# A nanobody against an SRPBCC domain protein

The target was an SRPBCC domain-containing protein from an Actinomycetes bacterium. The site comprised a helical stretch, a neighbouring loop and the proline-rich C-terminal tail.

Target sequence: MHEVRHVTFTNELRFAKPRGEVFEAFLDTQKWFQVSYGQERLKEVVNERRVGGQIYEDWGDGMGKLYGTIGWWDPPAGFAQTSHQLGGGITLNHRYEFTEEDGETVLRHECSAFGPISEEMADGIRWHGSLETFAEQLSAWIERGEVVPPPEA

Starting nanobody: QVQLVESGGGLVQPGGSLRLSCAASGFISRIFLMAWFRQAPGKEREGVSWLKGYNGKTTYVDSVKDRFTISRHNANNTVYLQMNMLKPEDTAIYYCAASPFDFLLDRLTEFHYWGQGTQVTVSS

The two are predicted to dock like this:
């Protein structure tokens, strides 16, 4: 059993698009985050778009993977979810806030992970959970409507 | 779509060496966790070695530490398992596996891509 840790981090991205457009494009997860648990089985990522709604991978026939449950839903200002997708007694909390500054949309992401997390797992959570890791993919999709490959090795 | 094909298994004497290959088709990226598993007759499939894509770190189960080495060759999209000082207890079908996330995944239930396996037999 790993030592209990509370891993927290924030990141911030800016887009030259109106807040409503950025919010809706961000929700189309498959366009900028082309990696999934289901991969070829994945039919779609579903977001139920309400407080208490689920966000999950649909693989058909009731099969899939739950990403999390929406605890705050206030489009286009933001939303938040709580996730147990990593298993192992780890709780993830993601909060996404969208504001407008000087004609741009600012997306602020806060993440916290709590549970039995080794130092190595904490590094992985920060890397995989950071929107900056996917900055090229997000910019391509949100600003240009282009789907580009995930980060290379 | 990711497909994994293992090769390099065979019959070898105790103390010998084999190198297993896992050729991947489709895209493999820094997001993926690559792993080798093995299953001896009548036993549960067990993890052997792991390679994290985002930082290149490797991990081994204690029974193979210092004898087995996992590595990746990006130019040909292939993951290797070099197995040295082989023992009869290493006899198993060896499977290559991939997961798009390298977090605390259930080892078997969270690896959605599996090869078909390659037999390694260590006998005198």
């Amino acid at each position: 059993m790993h030592e209990v840790r509370h891993v927290t981090f924030t990141n911030e991205l800016r887009f030259a698009k109106p807040r409503g457009e950025v919010f809706e494009a961000f929700l189309d997860t498959q366009k900028w985050f082309q990696v999934s648990y289901g991969q070829e089985r994945l039919k779609e990522v579903v977001n139920e778009r309400r407080v208490g709604g689920q966000i999950y991978e649909d693989w058909g026939d009731g099969m899939g993977k739950l990403y999390g449950t929406i605890g705050w839903w206030d489009p286009p200002a933001g939303f938040a979810q709580t996730s147990h997708q990593l298993g192992g007694g780890i709780t993830l909390n993601h909060r996404y806030e969208f504001t407008e500054e000087d004609g741009e949309t600012v997306l602020r992401h806060e993440c916290s992970a709590f549970g039995p997390i080794s130092e190595e797992m904490a590094d992985g959570i920060r890397w995989h959970g950071s929107l900056e890791t996917f900055a090229e993919q997000l910019s391509a999709w949100i600003e240009r409507g282009e789907v580009v490959p995930p980060p290379e090795a | 779509q990711v497909q994994l094909v293992e090769s390099g298994g065979g019959l070898v004497q105790p103390g010998g060496s084999l190198r297993l290959s896992c050729a991947a088709s489709g895209f493999i990226s820094r997001i993926f966790l690559m792993a080798w598993f093995r299953q001896a007759p009548g036993k549960e499939r067990e993890g052997v070695s792991w390679l994290k894509g985002y930082n290149g770190k490797t991990t081994y189960v204690d029974s193979v530490k210092d004898r087995f080495t996992i590595s990746r060759h990006n130019a040909n999209n292939t993951v290797y398992l070099q197995m040295n000082m082989l023992k009869p207890e290493d006899t198993a079908i060896y499977y290559c596996a991939a997961s798009p996330f390298d977090f605390l995944l259930d080892r078997l239930t969270e690896f959605h891509y599996w090869g078909q396996g390659t037999q390694v037999t260590v006998s005198s």

Numbering runs sequentially along each chain, without an antibody scheme. All structures and changes in binding were computed, not measured. Each step mutated the best design so far, called the parent.

## 1. Ser29→Phe and Arg107→Glu

Ser29, in CDR1, grazed the target's tail, while Arg107, in CDR3, had no steady contact. Next to the parent, the variant was predicted to bind about equally well. It had no reliable pose to interpret, and neither mutation was kept.

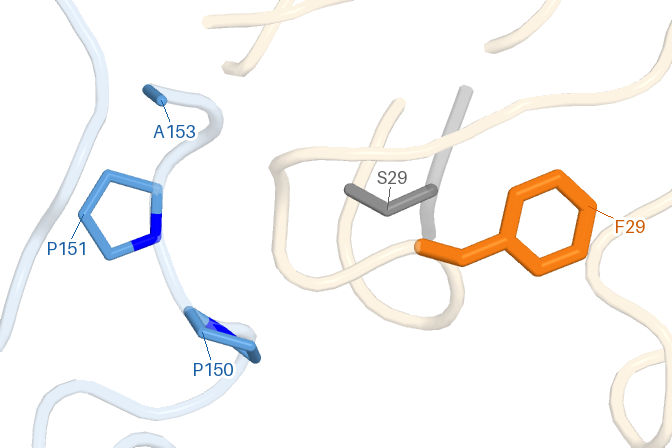
Ser29→Phe near target Pro150, Pro151 and Ala153, with the old side chain gray, the new one orange and target residues blue. Dashes in these pictures mark polar contacts in a single prediction; the text counts only contacts that most of the models share.

## 2. Ile31→Tyr

Ile31, in CDR1, packed against target Val35, Trp127, His128 and Phe134. Per the model, tyrosine probably impaired recognition, and it was dropped. The pose was uncertain, but a large ring with a polar tip may have suited this mostly hydrophobic patch poorly.

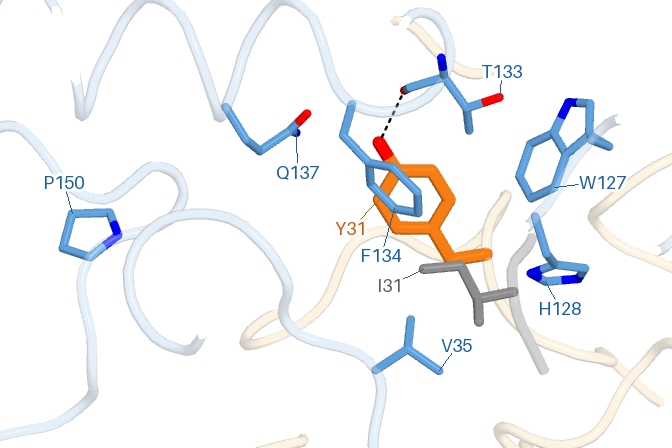
Ile31→Tyr with target Val35, Trp127, His128 and Phe134.

## 3. Lys52→Ser and His112→Gln

Lys52, in CDR2, formed a salt bridge with target Glu120. His112, in CDR3, lay against target Tyr37 and hydrogen-bonded to its backbone. In silico, the pair lowered affinity and was discarded. No dependable pose emerged. Serine cannot form a salt bridge, but this step could not separate the two effects.

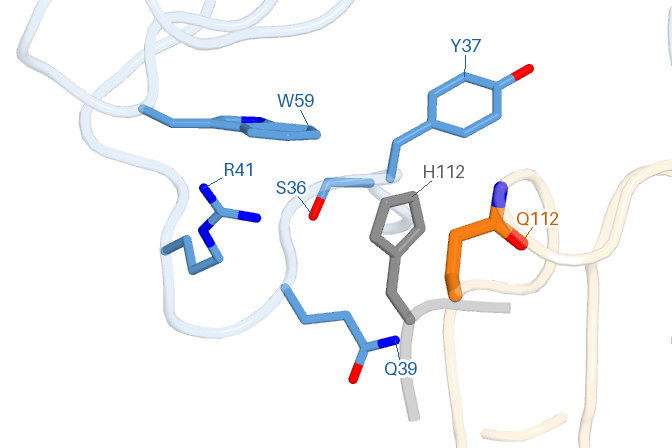
His112→Gln with target Ser36, Tyr37 and Gln39.

## 4. Tyr54→Leu and Tyr113→Thr

Tyr54, in CDR2, rested on target Asp123, Gly124 and Trp127, hydrogen-bonding to the Gly124 backbone. Tyr113, in CDR3, hydrogen-bonded to target Gln39 and Glu40. In this variant, the predicted interaction was weakened, so the parent stayed. The pose was unresolved, though leucine has no side-chain donor and threonine has little reach, so either could have cost hydrogen bonds.

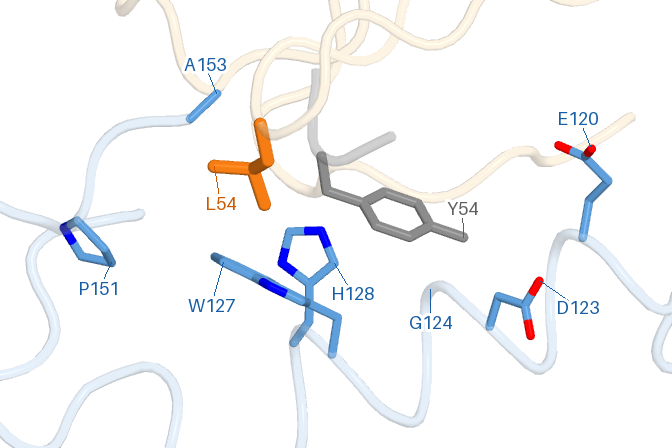
Tyr54→Leu with target Asp123, Gly124 and Trp127.

## 5. Lys57→Trp

Lys57, in CDR2, packed against target Glu120. The tryptophan variant was predicted to bind worse than the parent and was set aside. It could not be placed with confidence, but a bulky neutral ring was plausibly a poorer neighbour for a carboxylate than a flexible, positive chain.

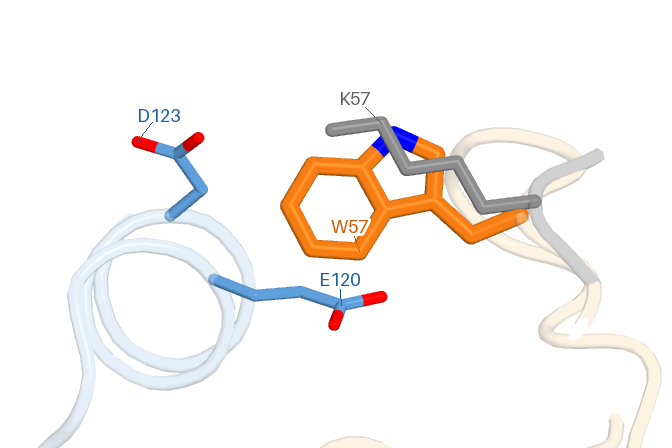
Lys57→Trp near target Glu120 and Asp123, with the variant laid onto the earlier design's pose.

## 6. Thr59→Ile and Phe103→Ile

Thr59, in CDR2, had no lasting contact, while Phe103, in CDR3, packed on target Leu86, Gly124 and His128. Per the model, the pair probably enhanced recognition, and the variant became the parent.

Ile59 reached target Glu120. Ile103 kept the phenylalanine's partners and added target Met121 and Ile125, suggesting that a branched aliphatic chain fitted this hydrophobic surface better than a flat ring. Binder Lys52 and Asp102 also gained hydrogen bonds involving backbone atoms, while some CDR1 packing was lost. Neither mutation was tested alone, so neither could be given the credit.

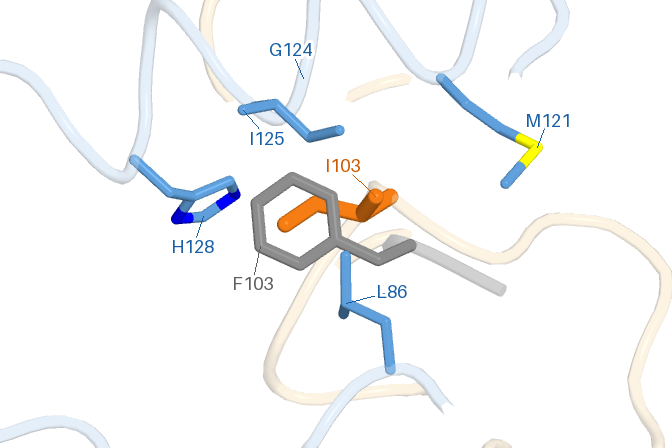
Phe103→Ile with target Leu86, Met121, Gly124, Ile125 and His128.

## 7. Phe32→Tyr

Phe32, in CDR1, only brushed target Gln39. In silico, tyrosine left affinity about the same, and it was not retained. It made the same faint contact, so the added hydroxyl apparently had no partner in this pose.

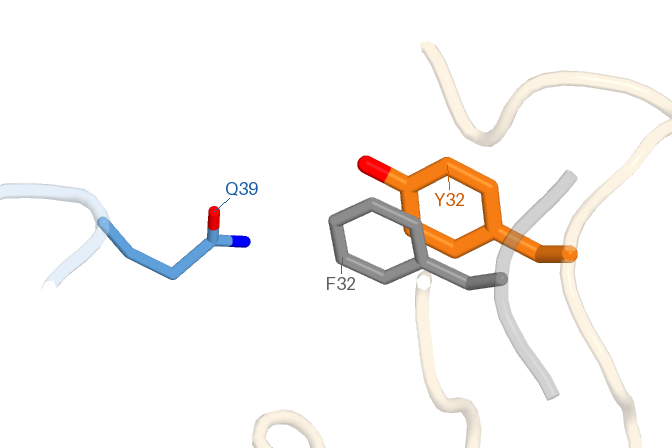
Phe32→Tyr beside target Gln39.

## 8. His112→Gln

His112 still packed on target Tyr37 and hydrogen-bonded to its backbone. With glutamine there, the predicted interaction was preserved, and the parent was unchanged. Gln112 barely reached Tyr37, so that hydrogen bond seemed dispensable. This pointed to Lys52→Ser as the likelier cause of the loss in step 3, although the parents differed.

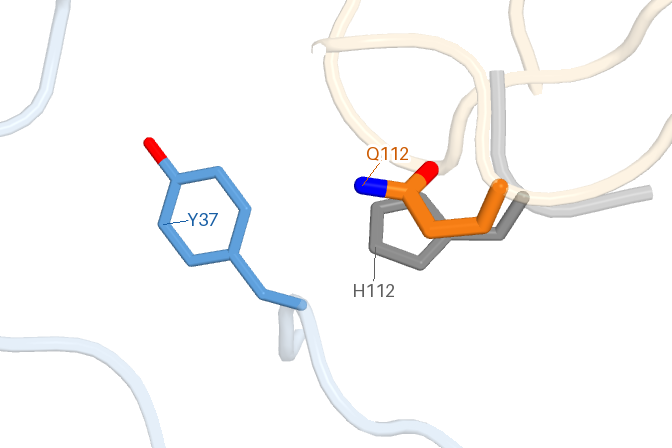
His112→Gln beside target Tyr37.

## 9. Ile31→Arg

By now Ile31 made only glancing contact with target Val35, Pro151 and Glu152. Next to the parent, the arginine variant was predicted to bind worse, and it was dropped. There was no trustworthy pose. Since tyrosine had also fared poorly, the position may have favored a compact nonpolar side chain.

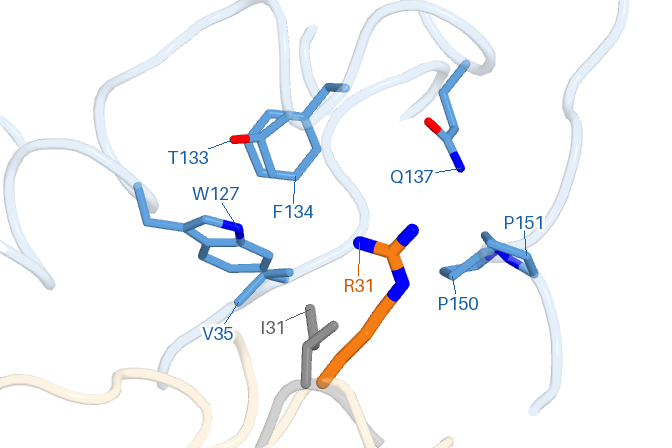
Ile31→Arg with target Val35, Trp127, Phe134 and Pro151.

## 10. Tyr54→His

Tyr54 lay on target Asp123, Gly124 and Trp127, now hydrogen-bonding to the Asp123 backbone. Per the model, histidine probably enhanced recognition, and it was carried forward. His54 still packed on Trp127 and bonded to the Asp123 side chain instead. The smaller ring likely placed a donor well for the carboxylate, something the leucine of step 4 could not offer.

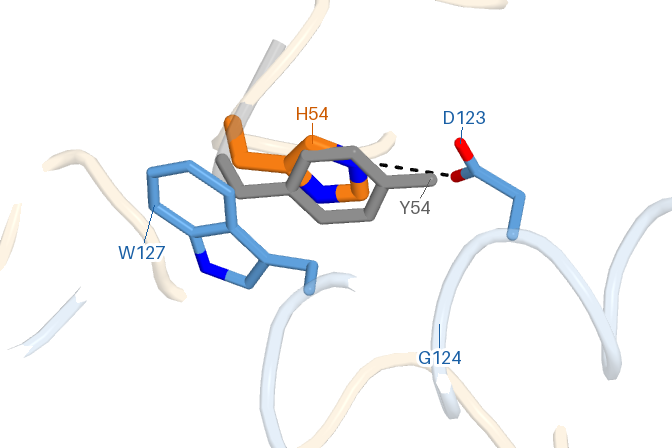
Tyr54→His with target Asp123, Gly124 and Trp127.

## 11. Asp102→Leu

Asp102, in CDR3, hydrogen-bonded to target His128 through both side chain and backbone, while sitting near the like charge of target Asp123. In silico, leucine lowered affinity sharply and was rejected.

Leu102 kept the backbone bond and packed on target Trp127 and His128, but the side-chain bond was gone, as was binder Phe101's packing on His128. That polar anchor was apparently worth more than added hydrophobic contact and relief from repulsion.

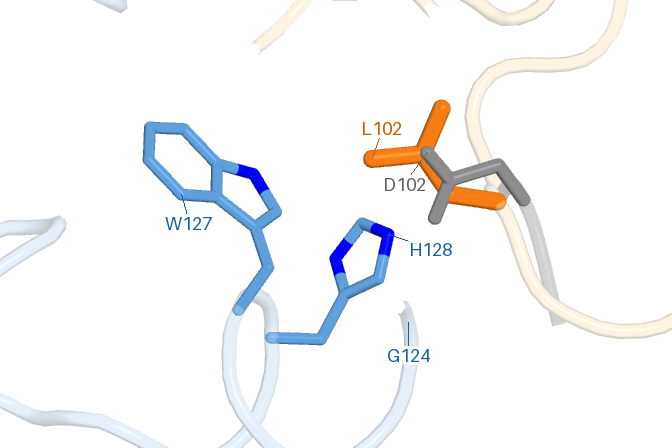
Asp102→Leu with target Gly124, Trp127 and His128.

## 12. Arg107→His

Arg107 lightly touched target Leu86. In the histidine variant, the predicted interaction was greatly weakened, so arginine stayed. His107 had no steady contact, and binder Pro100, Phe101 and Asp102 all lost interactions, including Asp102's hydrogen bond to target His128.

Arginine's own faint contact could not explain so large a loss. It may have supported the CDR3 arrangement in this parent, although the starting design had tolerated glutamate here alongside Ser29→Phe.

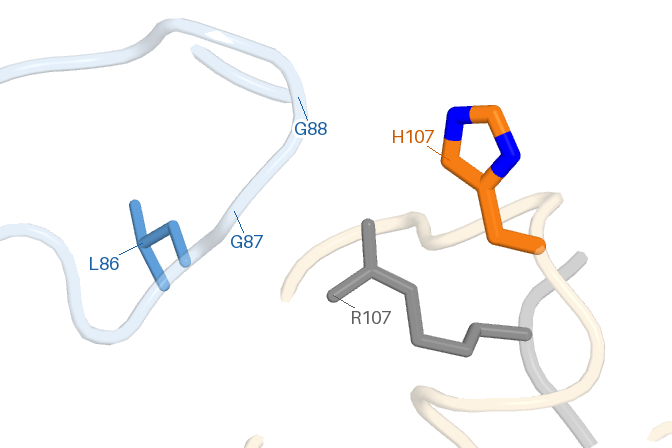
Arg107→His near target Leu86, Gly87 and Gly88.

## 13. Ile28→Tyr

Ile28, in CDR1, skimmed target Glu152 and Ala153. The tyrosine variant was predicted to bind far worse than the parent and was discarded. Tyr28 packed on target Pro149, Pro150 and Glu152, but binder Ile59 lost target Glu120, and binder Pro100 and His112 lost target Gln39. Accommodating the ring at the tail may have shifted the nanobody away from more useful contacts.

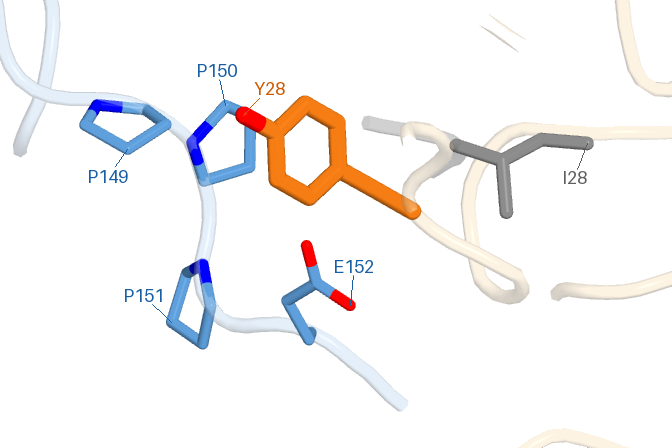
Ile28→Tyr with target Pro149 through Glu152, with the old binder laid onto the new pose.

## 14. Arg30→Gln

Arg30, in CDR1, had only fleeting contact with target Pro151, Glu152 and Ala153. Per the model, glutamine probably enhanced recognition, and this became the parent.

Gln30 packed on target Pro150. Binder Ser29 gained packing on target Glu152 and a backbone-to-backbone hydrogen bond with target Ala153, while binder Phe32 reached target His128. The shorter, neutral side chain seemed to let CDR1 settle closer, even though the tail's acidity might have suggested keeping arginine.

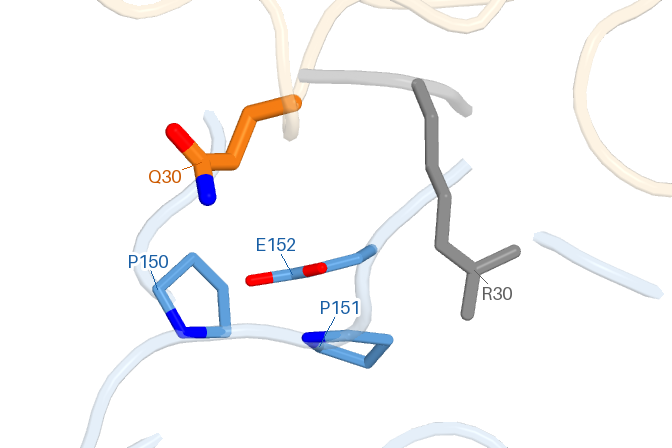
Arg30→Gln with target Pro150, Pro151 and Glu152, with the old binder laid onto the new pose.

## 15. Gln30→Lys and Arg107→Phe

Gln30 rested on target Pro150, and Arg107 now hydrogen-bonded to the backbone of target Leu86. In silico, the pair lowered affinity severely, and neither mutation was kept.

Neither new side chain held a steady contact, and the gains at binder Ser29 and Phe32 disappeared. Either mutation could have been responsible: lysine restored a long positive chain at position 30, and phenylalanine could not donate arginine's hydrogen bond.

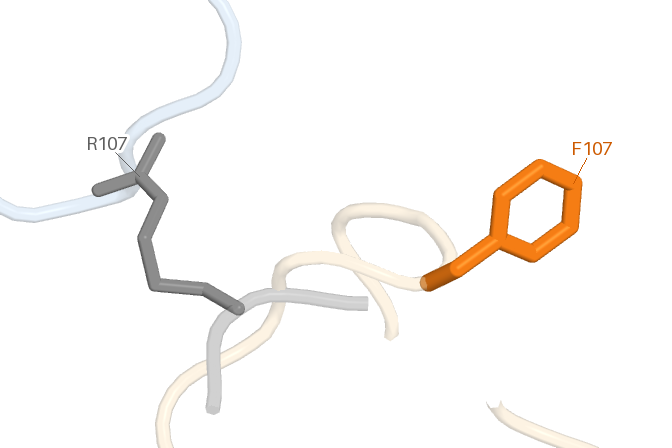
Arg107→Phe, with the old binder laid onto the new pose and no target residue close enough to be drawn.

## 16. Glu110→Asp

Glu110, in CDR3, made marginal contact with target Tyr37 and Lys65. In the aspartate variant, the predicted interaction was weakened, and glutamate was retained. The shorter Asp110 had no steady partner, and binder Ser29 and Gln30 lost their hold on the target's tail. The local contacts did not explain that distant change.

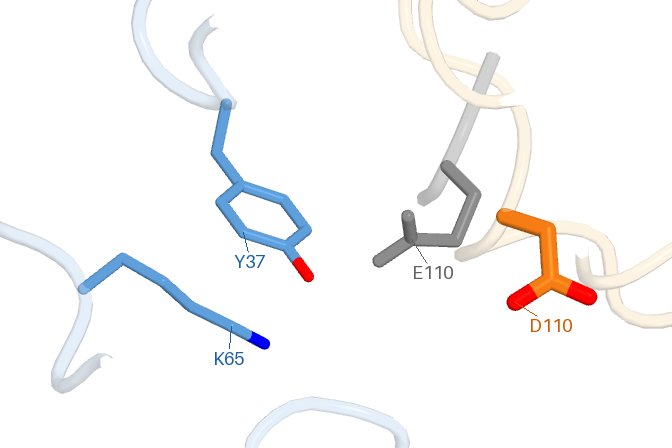
Glu110→Asp near target Tyr37 and Lys65.

## 17. Pro100→Arg and Tyr113→Gln

Pro100, in CDR3, packed on target Gln39, while Tyr113 packed on and hydrogen-bonded to both target Gln39 and Glu40. Next to the parent, the variant was predicted to bind worse, and it was dropped.

Arg100 contacted target Val35 and Gln39, but Gln113 only grazed Gln39. Losing tyrosine's hydrogen bonds was a plausible cause, consistent with step 4, although removing proline might also have loosened the loop.

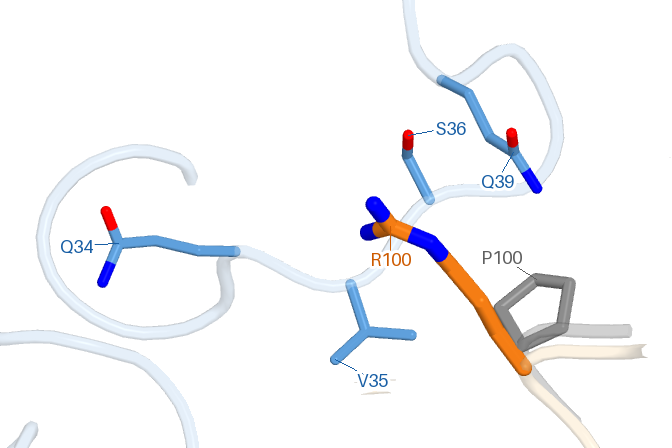
Pro100→Arg with target Gln34, Val35, Ser36 and Gln39.

## 18. Phe32→Tyr

In this parent, Phe32 packed on target Trp127, His128, Glu152 and Ala153. Per the model, tyrosine probably enhanced recognition, and it was kept.

Tyr32 packed on target Val35, Trp127, His128 and Ala153 and hydrogen-bonded to the backbone of target Pro151. Binder Gln30 gained a bond to the backbone of target Gln34, while binder Ser29 lost its tail contacts. The same mutation had been neutral in step 7. The likely difference was that the ring now sat between helix and tail, where its hydroxyl had a partner.

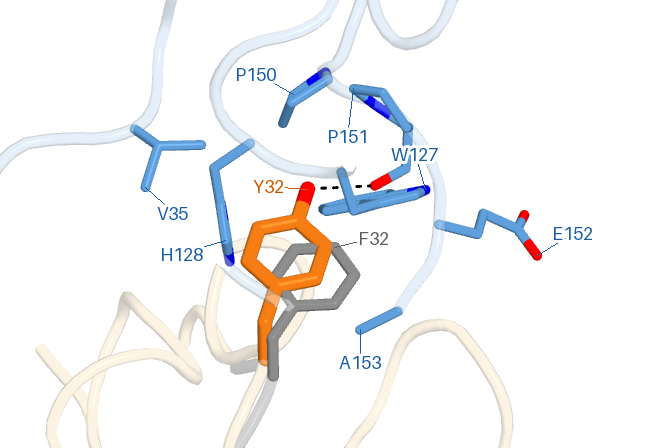
Phe32→Tyr with target Val35, Trp127, His128, Pro151 and Ala153.

## The resulting design

The step 18 variant was the best overall, carrying Arg30→Gln, Phe32→Tyr, Tyr54→His, Thr59→Ile and Phe103→Ile. It had a confidently modelled interface and was predicted to bind far better than the starting nanobody.

Final sequence: QVQLVESGGGLVQPGGSLRLSCAASGFISQIYLMAWFRQAPGKEREGVSWLKGHNGKTIYVDSVKDRFTISRHNANNTVYLQMNMLKPEDTAIYYCAASPFDILLDRLTEFHYWGQGTQVTVSS

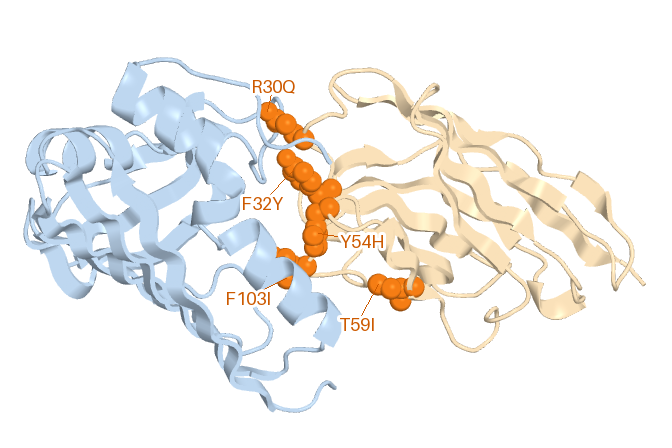
The whole final complex, with the target pale blue, the binder pale orange and side chains that differ from the start as orange spheres.

## What the target wants from a binder

Along the target helix, the predictions favored positive or hydrogen-bonding side chains facing Glu120 and Asp123, supplied by binder Lys52, His54, Asn55 and Lys57. Target His128 called for a polar partner, binder Asp102, even at the price of a nearby like charge. Binder Ile103 covered the hydrophobic surface of target Leu86, Met121 and Ile125, though its advantage was seen only together with Ile59.

On the target loop, the favored design used aromatics: binder Phe101 against target Val35 through Tyr37, and binder Tyr113 bonding to target Gln39 and Glu40. In CDR1, the predictions preferred neutral glutamine at position 30 and, once the ring could reach the target's tail, tyrosine at 32. Binder Arg107 and Glu110 were best left in place despite their modest contacts, whereas His112 tolerated glutamine.

The predictions disfavored large side chains at binder positions 28 and 31, tryptophan at 57 and leucine at 102. More generally, extra packing did not pay when it came at the expense of established contacts with the target's helix and loop.